Nanobody recognition of a loop-rich site on a VOC family protein

A lone arginine is the only residue that a strand contributes to the site examined here, on a VOC family protein from Gammaproteobacteria. The rest comes from loops and helices, which present prolines, aliphatic side chains, a few charges and exposed backbone. The binder is a nanobody (VHH), and both chains are numbered sequentially, without an antibody scheme. Every structure is predicted, and every statement about binding is inferred from those structures, with nothing measured.

Target sequence: MKAGIHYAFHHFGIPLQDGTPEGSFSEKAGMYTADNPGKFRVQWHRFTHDSPLHPLLKTVPHVAFKVNSLSAAIEGEEIILGPYEPIDGYRVAVINDAGVPIELIENDIVR

Starting nanobody: QVQLVESGGGLVQPGRSLRLSCAASGYTISFQAMAWYRQAPGKQRELVASINFDGSTNYADSVKGRFTISRDNGKNTVYLQMNSLKPEDTAVYYCNVYISEYWGQGTQVTVSS

At the outset, the nanobody's CDR3 lies along a target loop. Its Ile99 and Glu101 form backbone hydrogen bonds with target Gly82 and Pro83, and Glu101 also makes a salt bridge to the arginine, Arg91. CDR2 covers target Pro52, His54 and Pro55, while CDR1 meets Glu78, Ile80 and Leu81. Each design is made from and compared with the best so far, called the template.

The first design combines F53Y in CDR2 with I99M in CDR3 and is expected to enhance affinity. Met99 keeps the isoleucine's contacts with target Lys28, Ala29, Leu81 and Tyr84, and its longer, flexible chain also reaches Leu53. Tyr53 stays on target Pro55, leaves His54 and gains a hydrogen bond to Lys58, while binder Phe31 moves from target Glu78 to His54 and Pro55. Either mutation could be responsible, and both enter the template.

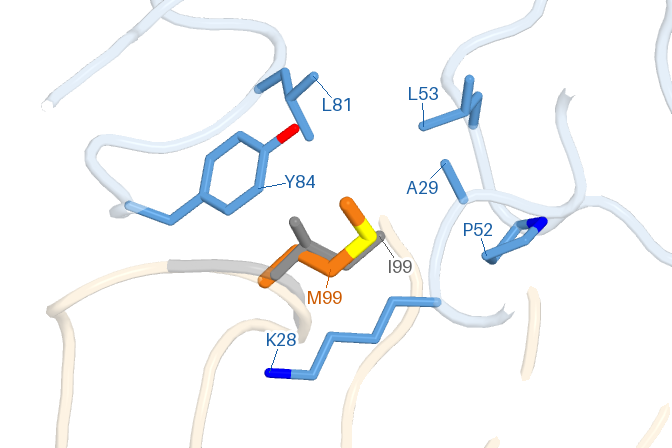
I99M among target Lys28, Ala29, Leu53, Leu81 and Tyr84, with the old side chain gray, the new one orange and the target's residues blue. Here and below, any dashes link polar atoms that lie close in one sampled model; the discussion ignores those that don't recur across predictions.

With Y53F and E101D, the design comes out behind in the prediction. Lacking the hydroxyl, Phe53 gives up target Lys58 and returns to His54. Asp101 retains the backbone bond to target Pro83 but loses both the packing there and the salt bridge to Arg91. Aspartate has the same charge as glutamate but is one methylene shorter, which probably leaves the arginine out of reach.

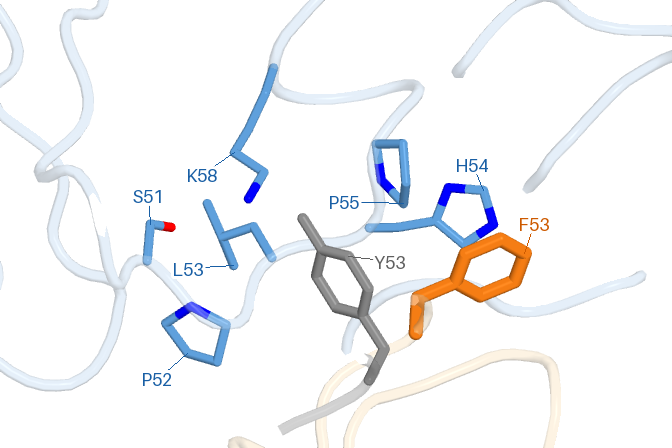
Y53F beside target Pro52, His54, Pro55 and Lys58.

Y27S together with S100W is far inferior by the score. In the template, Tyr27 of CDR1 rests on target Ile79, and Ser100 sits against target Gly82. The variant cannot be placed reliably, so its contacts are unknown. Serine may offer too little surface to the isoleucine, or tryptophan may crowd the target backbone.

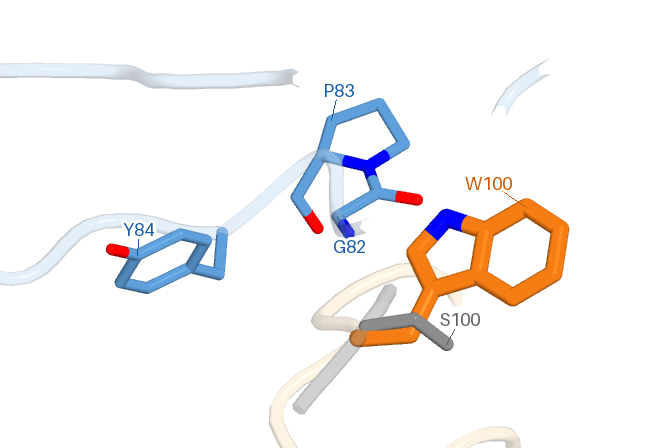
S100W next to target Gly82, Pro83 and Tyr84.

Pairing M99N with E101I is expected to reduce affinity sharply. No dependable binding mode emerges. Asparagine brings a short polar amide to the largely nonpolar pocket that Met99 fills, and isoleucine cannot replace the salt bridge from Glu101 to target Arg91. Either mismatch could account for the result.

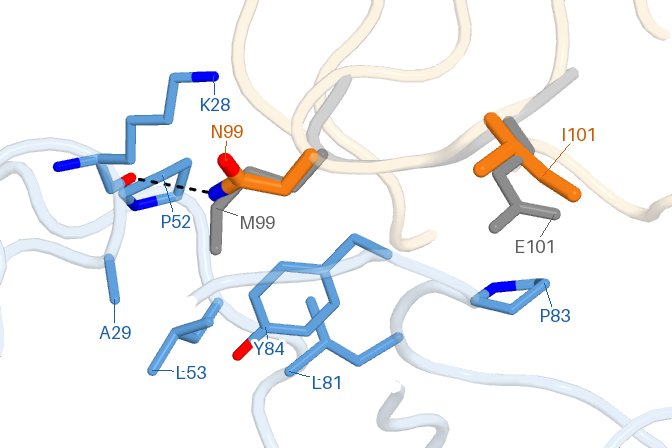
M99N and E101I with target Lys28, Ala29, Leu81, Pro83 and Tyr84.

The design carrying S100G and E101D falls far behind in the prediction, and its position on the target is uncertain. An earlier design with Asp101 still docks, though without the salt bridge to target Arg91. This suggests an added cost from glycine, which may loosen CDR3 where Ser100 lies against target Gly82, although neither mutation is tested alone.

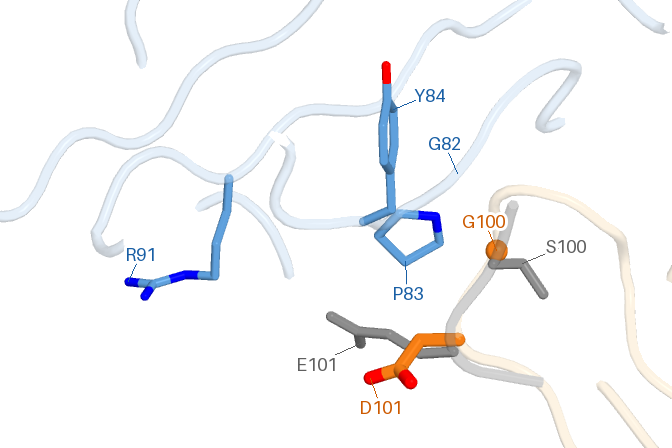
S100G and E101D alongside target Gly82, Pro83, Tyr84 and Arg91.

Two CDR1 mutations, F31L and Q32L, give a design that is superior by the score. Leu31 covers target His54 and Pro55 as the phenylalanine does. Leu32 gives up the glutamine's hydrogen bond to the backbone of target Ile80, but still lies against that residue and adds His54, so aliphatic packing appears to suit this patch. Elsewhere, binder Tyr27 and Tyr98 gain hydrogen bonds to the target backbone at Gly82 and Lys28, while binder Asn52 and Met99 lose theirs to Ser51 and Gly82. Both leucines are carried forward.

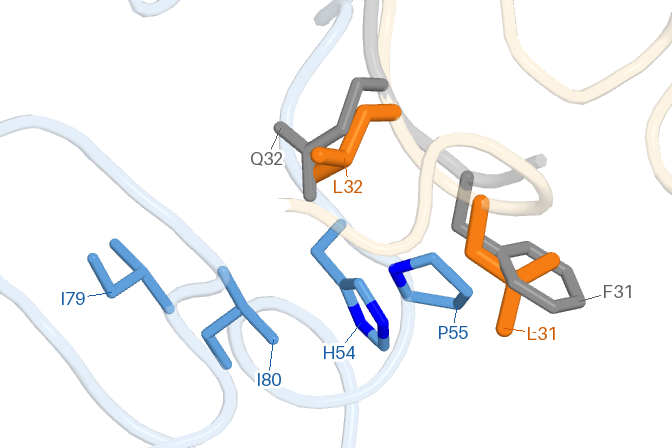
F31L and Q32L with target His54, Pro55, Ile79 and Ile80.

A large reduction in affinity is expected from G26R with A33F. The template's Gly26 and Ala33 only graze target Ile79 and Pro52, respectively, and the variant has no trustworthy placement. Such light contacts do not explain the loss, though the two bulky replacements may distort CDR1 or obstruct its approach.

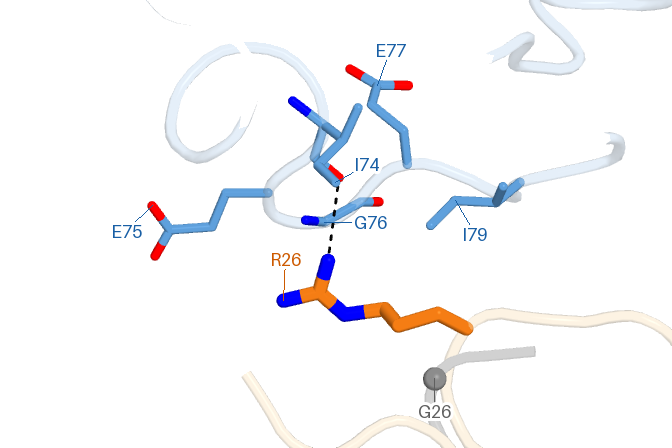
G26R near target Ile74, Glu75, Glu77 and Ile79.

N52V with M99F comes out behind in the prediction. Val52 rests on target Pro52, as the asparagine does. Phe99 keeps the methionine's pocket contacts, adds target Leu53 and restores the backbone bond to Gly82, while binder Tyr98 loses its hydrogen bond to target Lys28. These contacts give no clear reason for the decline, and a fuller pocket evidently does not guarantee a better design.

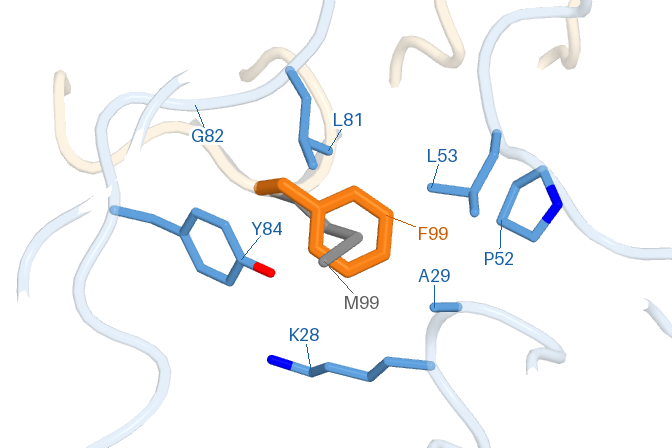
M99F among target Lys28, Ala29, Leu53, Leu81 and Tyr84.

When Y53K accompanies M99D, the design is greatly inferior by the score and yields no reliable complex. Lysine replaces a tyrosine that is hydrogen-bonded to target Lys58, potentially bringing like charges together. Aspartate would put a carboxylate where Met99 meets target Ala29, Leu81 and Tyr84, and stripping water from a charge is costly. Both effects may contribute.

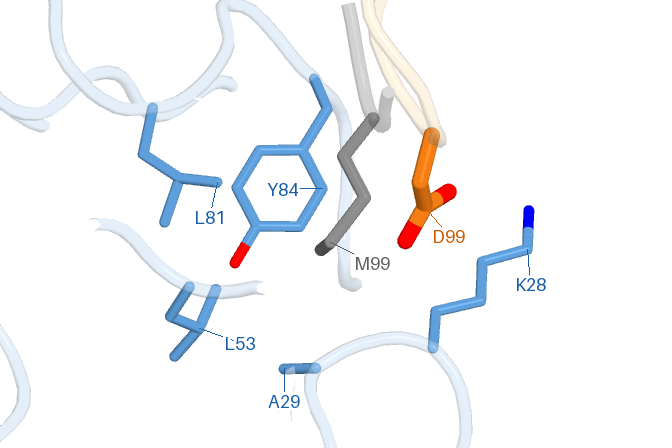
M99D, laid onto the template's pose, with target Lys28, Ala29, Leu53, Leu81 and Tyr84.

The combination of N52M and Y98Q is expected to reduce affinity. Met52 maintains contact with target Pro52, but Gln98 only brushes that proline and lacks the tyrosine's hydrogen bond to the backbone of target Lys28. Aromatic rings stack well on proline, so losing Tyr98 is a plausible cause, although a cost from Met52 cannot be excluded.

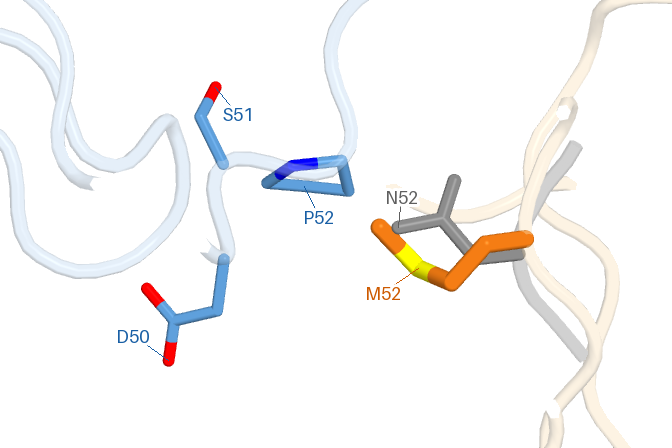
N52M beside target Asp50, Ser51 and Pro52.

L32I and Y53F leave the design far behind in the prediction, with no settled orientation. Phenylalanine cannot make the hydrogen bond from Tyr53 to target Lys58, yet earlier designs with Phe53 do dock. Suspicion therefore falls partly on Ile32, whose branch next to the backbone may fit target His54 and Ile80 less well than leucine does.

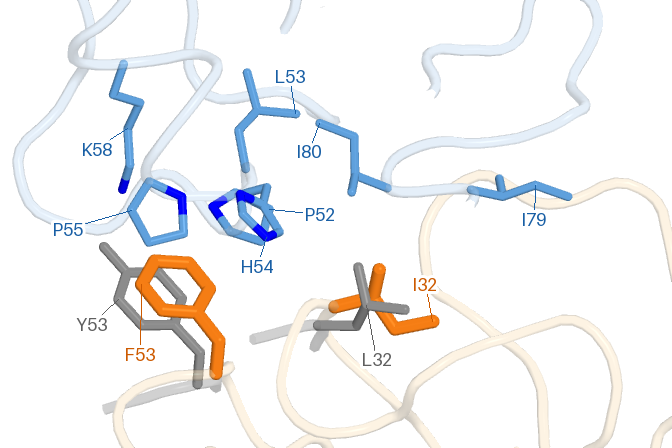
L32I and Y53F with target His54, Pro55, Lys58 and Ile80.

Introducing L31H and E101K is expected to reduce affinity greatly. The prediction finds no convincing arrangement of the two chains. Lysine reverses the charge that faces target Arg91, probably turning attraction into repulsion, while histidine puts a more polar group where Leu31 covers target His54 and Pro55.

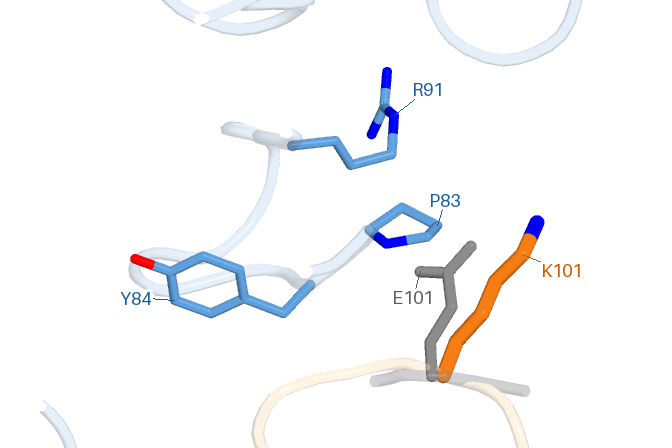
E101K with target Pro83, Tyr84 and Arg91.

N52G alone is far inferior by the score. Whereas Asn52 lies against target Pro52, glycine makes no lasting contact, and binder Leu31 also slips off target Pro55. New CDR3 contacts with target Gly82 do not compensate. This single mutation shows that position 52 matters, presumably because a side chain there both covers the proline and restrains CDR2.

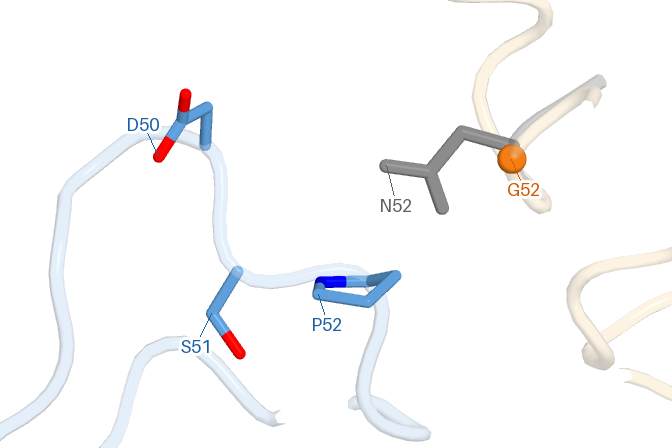
N52G opposite target Asp50, Ser51 and Pro52.

The prediction puts L32W with S100Y far behind the template and gives it no credible docking geometry. Leu32 fits against target His54 and Ile80, while Ser100 lightly touches target Gly82 and Pro83. There may be too little room for a large aromatic ring at one or both positions.

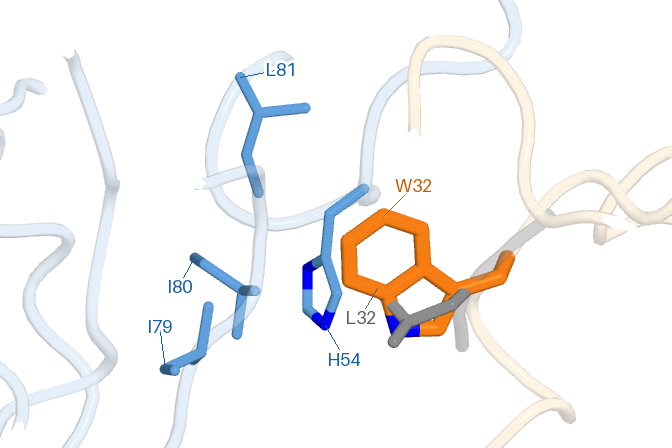
L32W near target His54, Ile79, Ile80 and Leu81.

On its own, G26F is inferior by the score. The glycine skims target Ile79, and phenylalanine adds only a glancing contact with Glu77. The contacts leave the decline unexplained, but the ring finds little to cover, and CDR1 may prefer the backbone freedom of glycine.

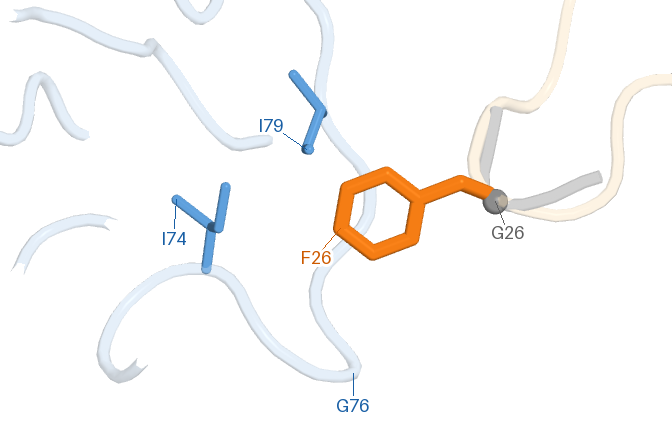
G26F with target Ile74, Gly76 and Ile79.

The single mutation Y27M is expected to enhance affinity. Met27 stays on target Ile79 without the tyrosine's hydrogen bond to Gly82. In CDR3, Met99 regains its backbone bond to target Gly82, Ser100 settles against the same glycine, and Tyr102 reaches target Ile79. The slimmer side chain may thus let CDR3 seat more closely. The gain comes even though binder Tyr53 and Tyr98 lose their hydrogen bonds to target Lys58 and Lys28. Met27 joins the template.

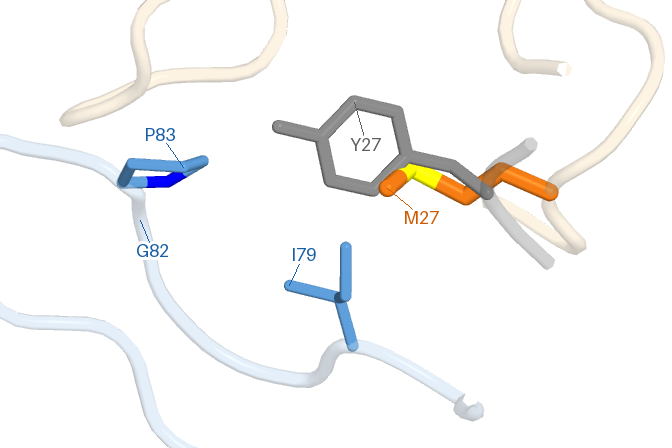
Y27M beside target Ile79, Gly82 and Pro83.

With L32A and Y102L, the design comes out behind in the prediction. Ala32 scarcely reaches target Ile80, and Leu102 keeps only a faint contact with target Pro83, where the tyrosine covers both Ile79 and Pro83. The nanobody shifts, gaining contacts at target Ile74 to Gly76 while losing those of binder Leu31 with Pro55 and binder Asn52 with Pro52. The larger side chains probably help hold it in register.

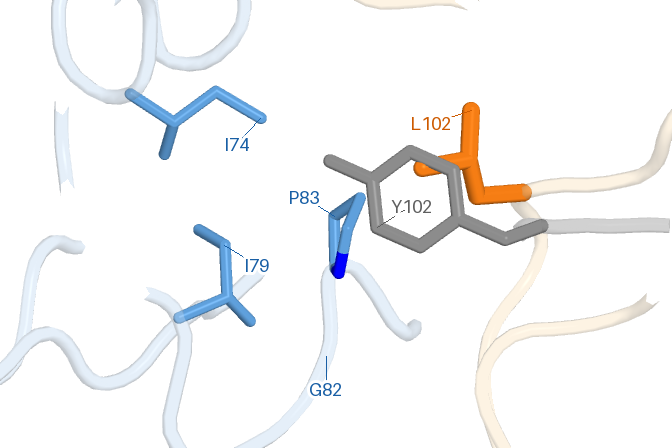
Y102L with target Ile74, Ile79, Gly82 and Pro83.

S100D by itself is expected to reduce affinity severely, and no reliable complex is obtained. Ser100 sits directly against target Gly82, where a carboxylate would probably be partly buried near backbone carbonyls. Charge cannot explain the earlier losses with tryptophan, tyrosine and glycine, each made with a second mutation, but all are consistent with a tight position suited to a small neutral side chain.

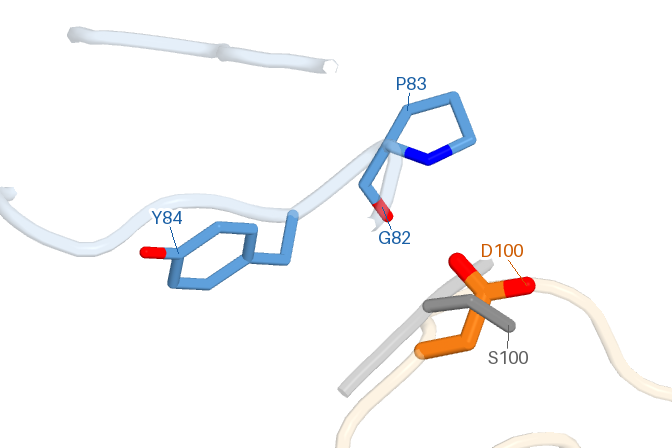
S100D, laid onto the template's pose, beside target Gly82, Pro83 and Tyr84.

Y98W combined with M99N is inferior by the score. Trp98 extends from target Pro52 onto Lys28, Ala29, Leu53 and Leu81. Asn99 forms a hydrogen bond to target Lys28 and still touches Tyr84, but loses Ala29, Leu81 and the backbone bond to Gly82. Tryptophan seems to occupy part of the pocket that methionine vacates, which may be why this Asn99 design still docks.

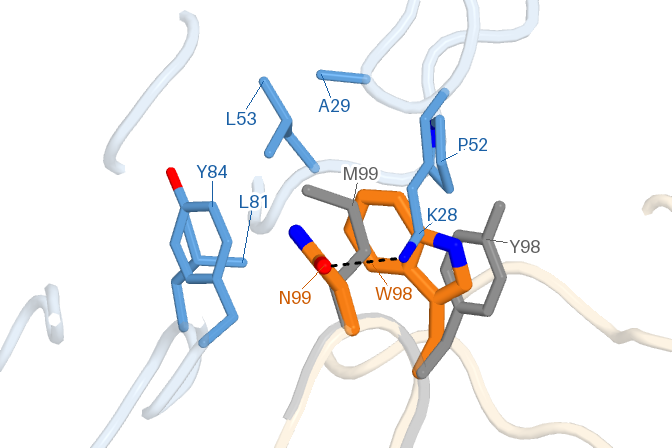
Y98W and M99N among target Lys28, Ala29, Pro52, Leu53, Leu81 and Tyr84.

The best design overall carries Y27M, F31L, Q32L, F53Y and I99M. It comes out far ahead of the starting nanobody in the prediction, although its interface is modelled with only moderate confidence.

Final nanobody: QVQLVESGGGLVQPGRSLRLSCAASGMTISLLAMAWYRQAPGKQRELVASINYDGSTNYADSVKGRFTISRDNGKNTVYLQMNSLKPEDTAVYYCNVYMSEYWGQGTQVTVSS

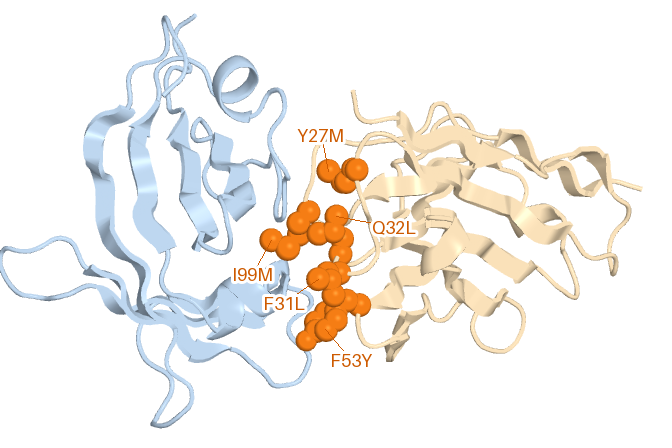
The final complex, with the target pale blue, the nanobody pale orange and the side chains that differ from the start as orange spheres.

The predictions favor a binder whose CDR3 pairs its backbone with target Gly82 and Pro83. Position 99 is best served by a flexible hydrophobic side chain such as methionine, in the pocket formed by target Lys28, Ala29, Leu81 and Tyr84. Position 100 suits a small neutral serine, and position 101 a glutamate long enough to reach target Arg91. On either side, binder Tyr98 and Tyr102 lay aromatic rings on target Pro52 and Pro83.

Around this core, the favored CDR1 has medium-sized nonpolar residues: Met27 on target Ile79, Leu31 on target His54 and Pro55, and Leu32 on target Ile80. In CDR2, Asn52 covers target Pro52 and bonds to the backbone of Asp50, while Tyr53 covers target Pro55, its bond to Lys58 being dispensable. Single mutations argue most directly against glycine at 52, aspartate at 100 and, less strongly, phenylalanine at 26. Paired mutations also suggest avoiding polar or charged residues at 99, bulky rings at 32, 33 and 100, and any shortening or charge reversal at 101.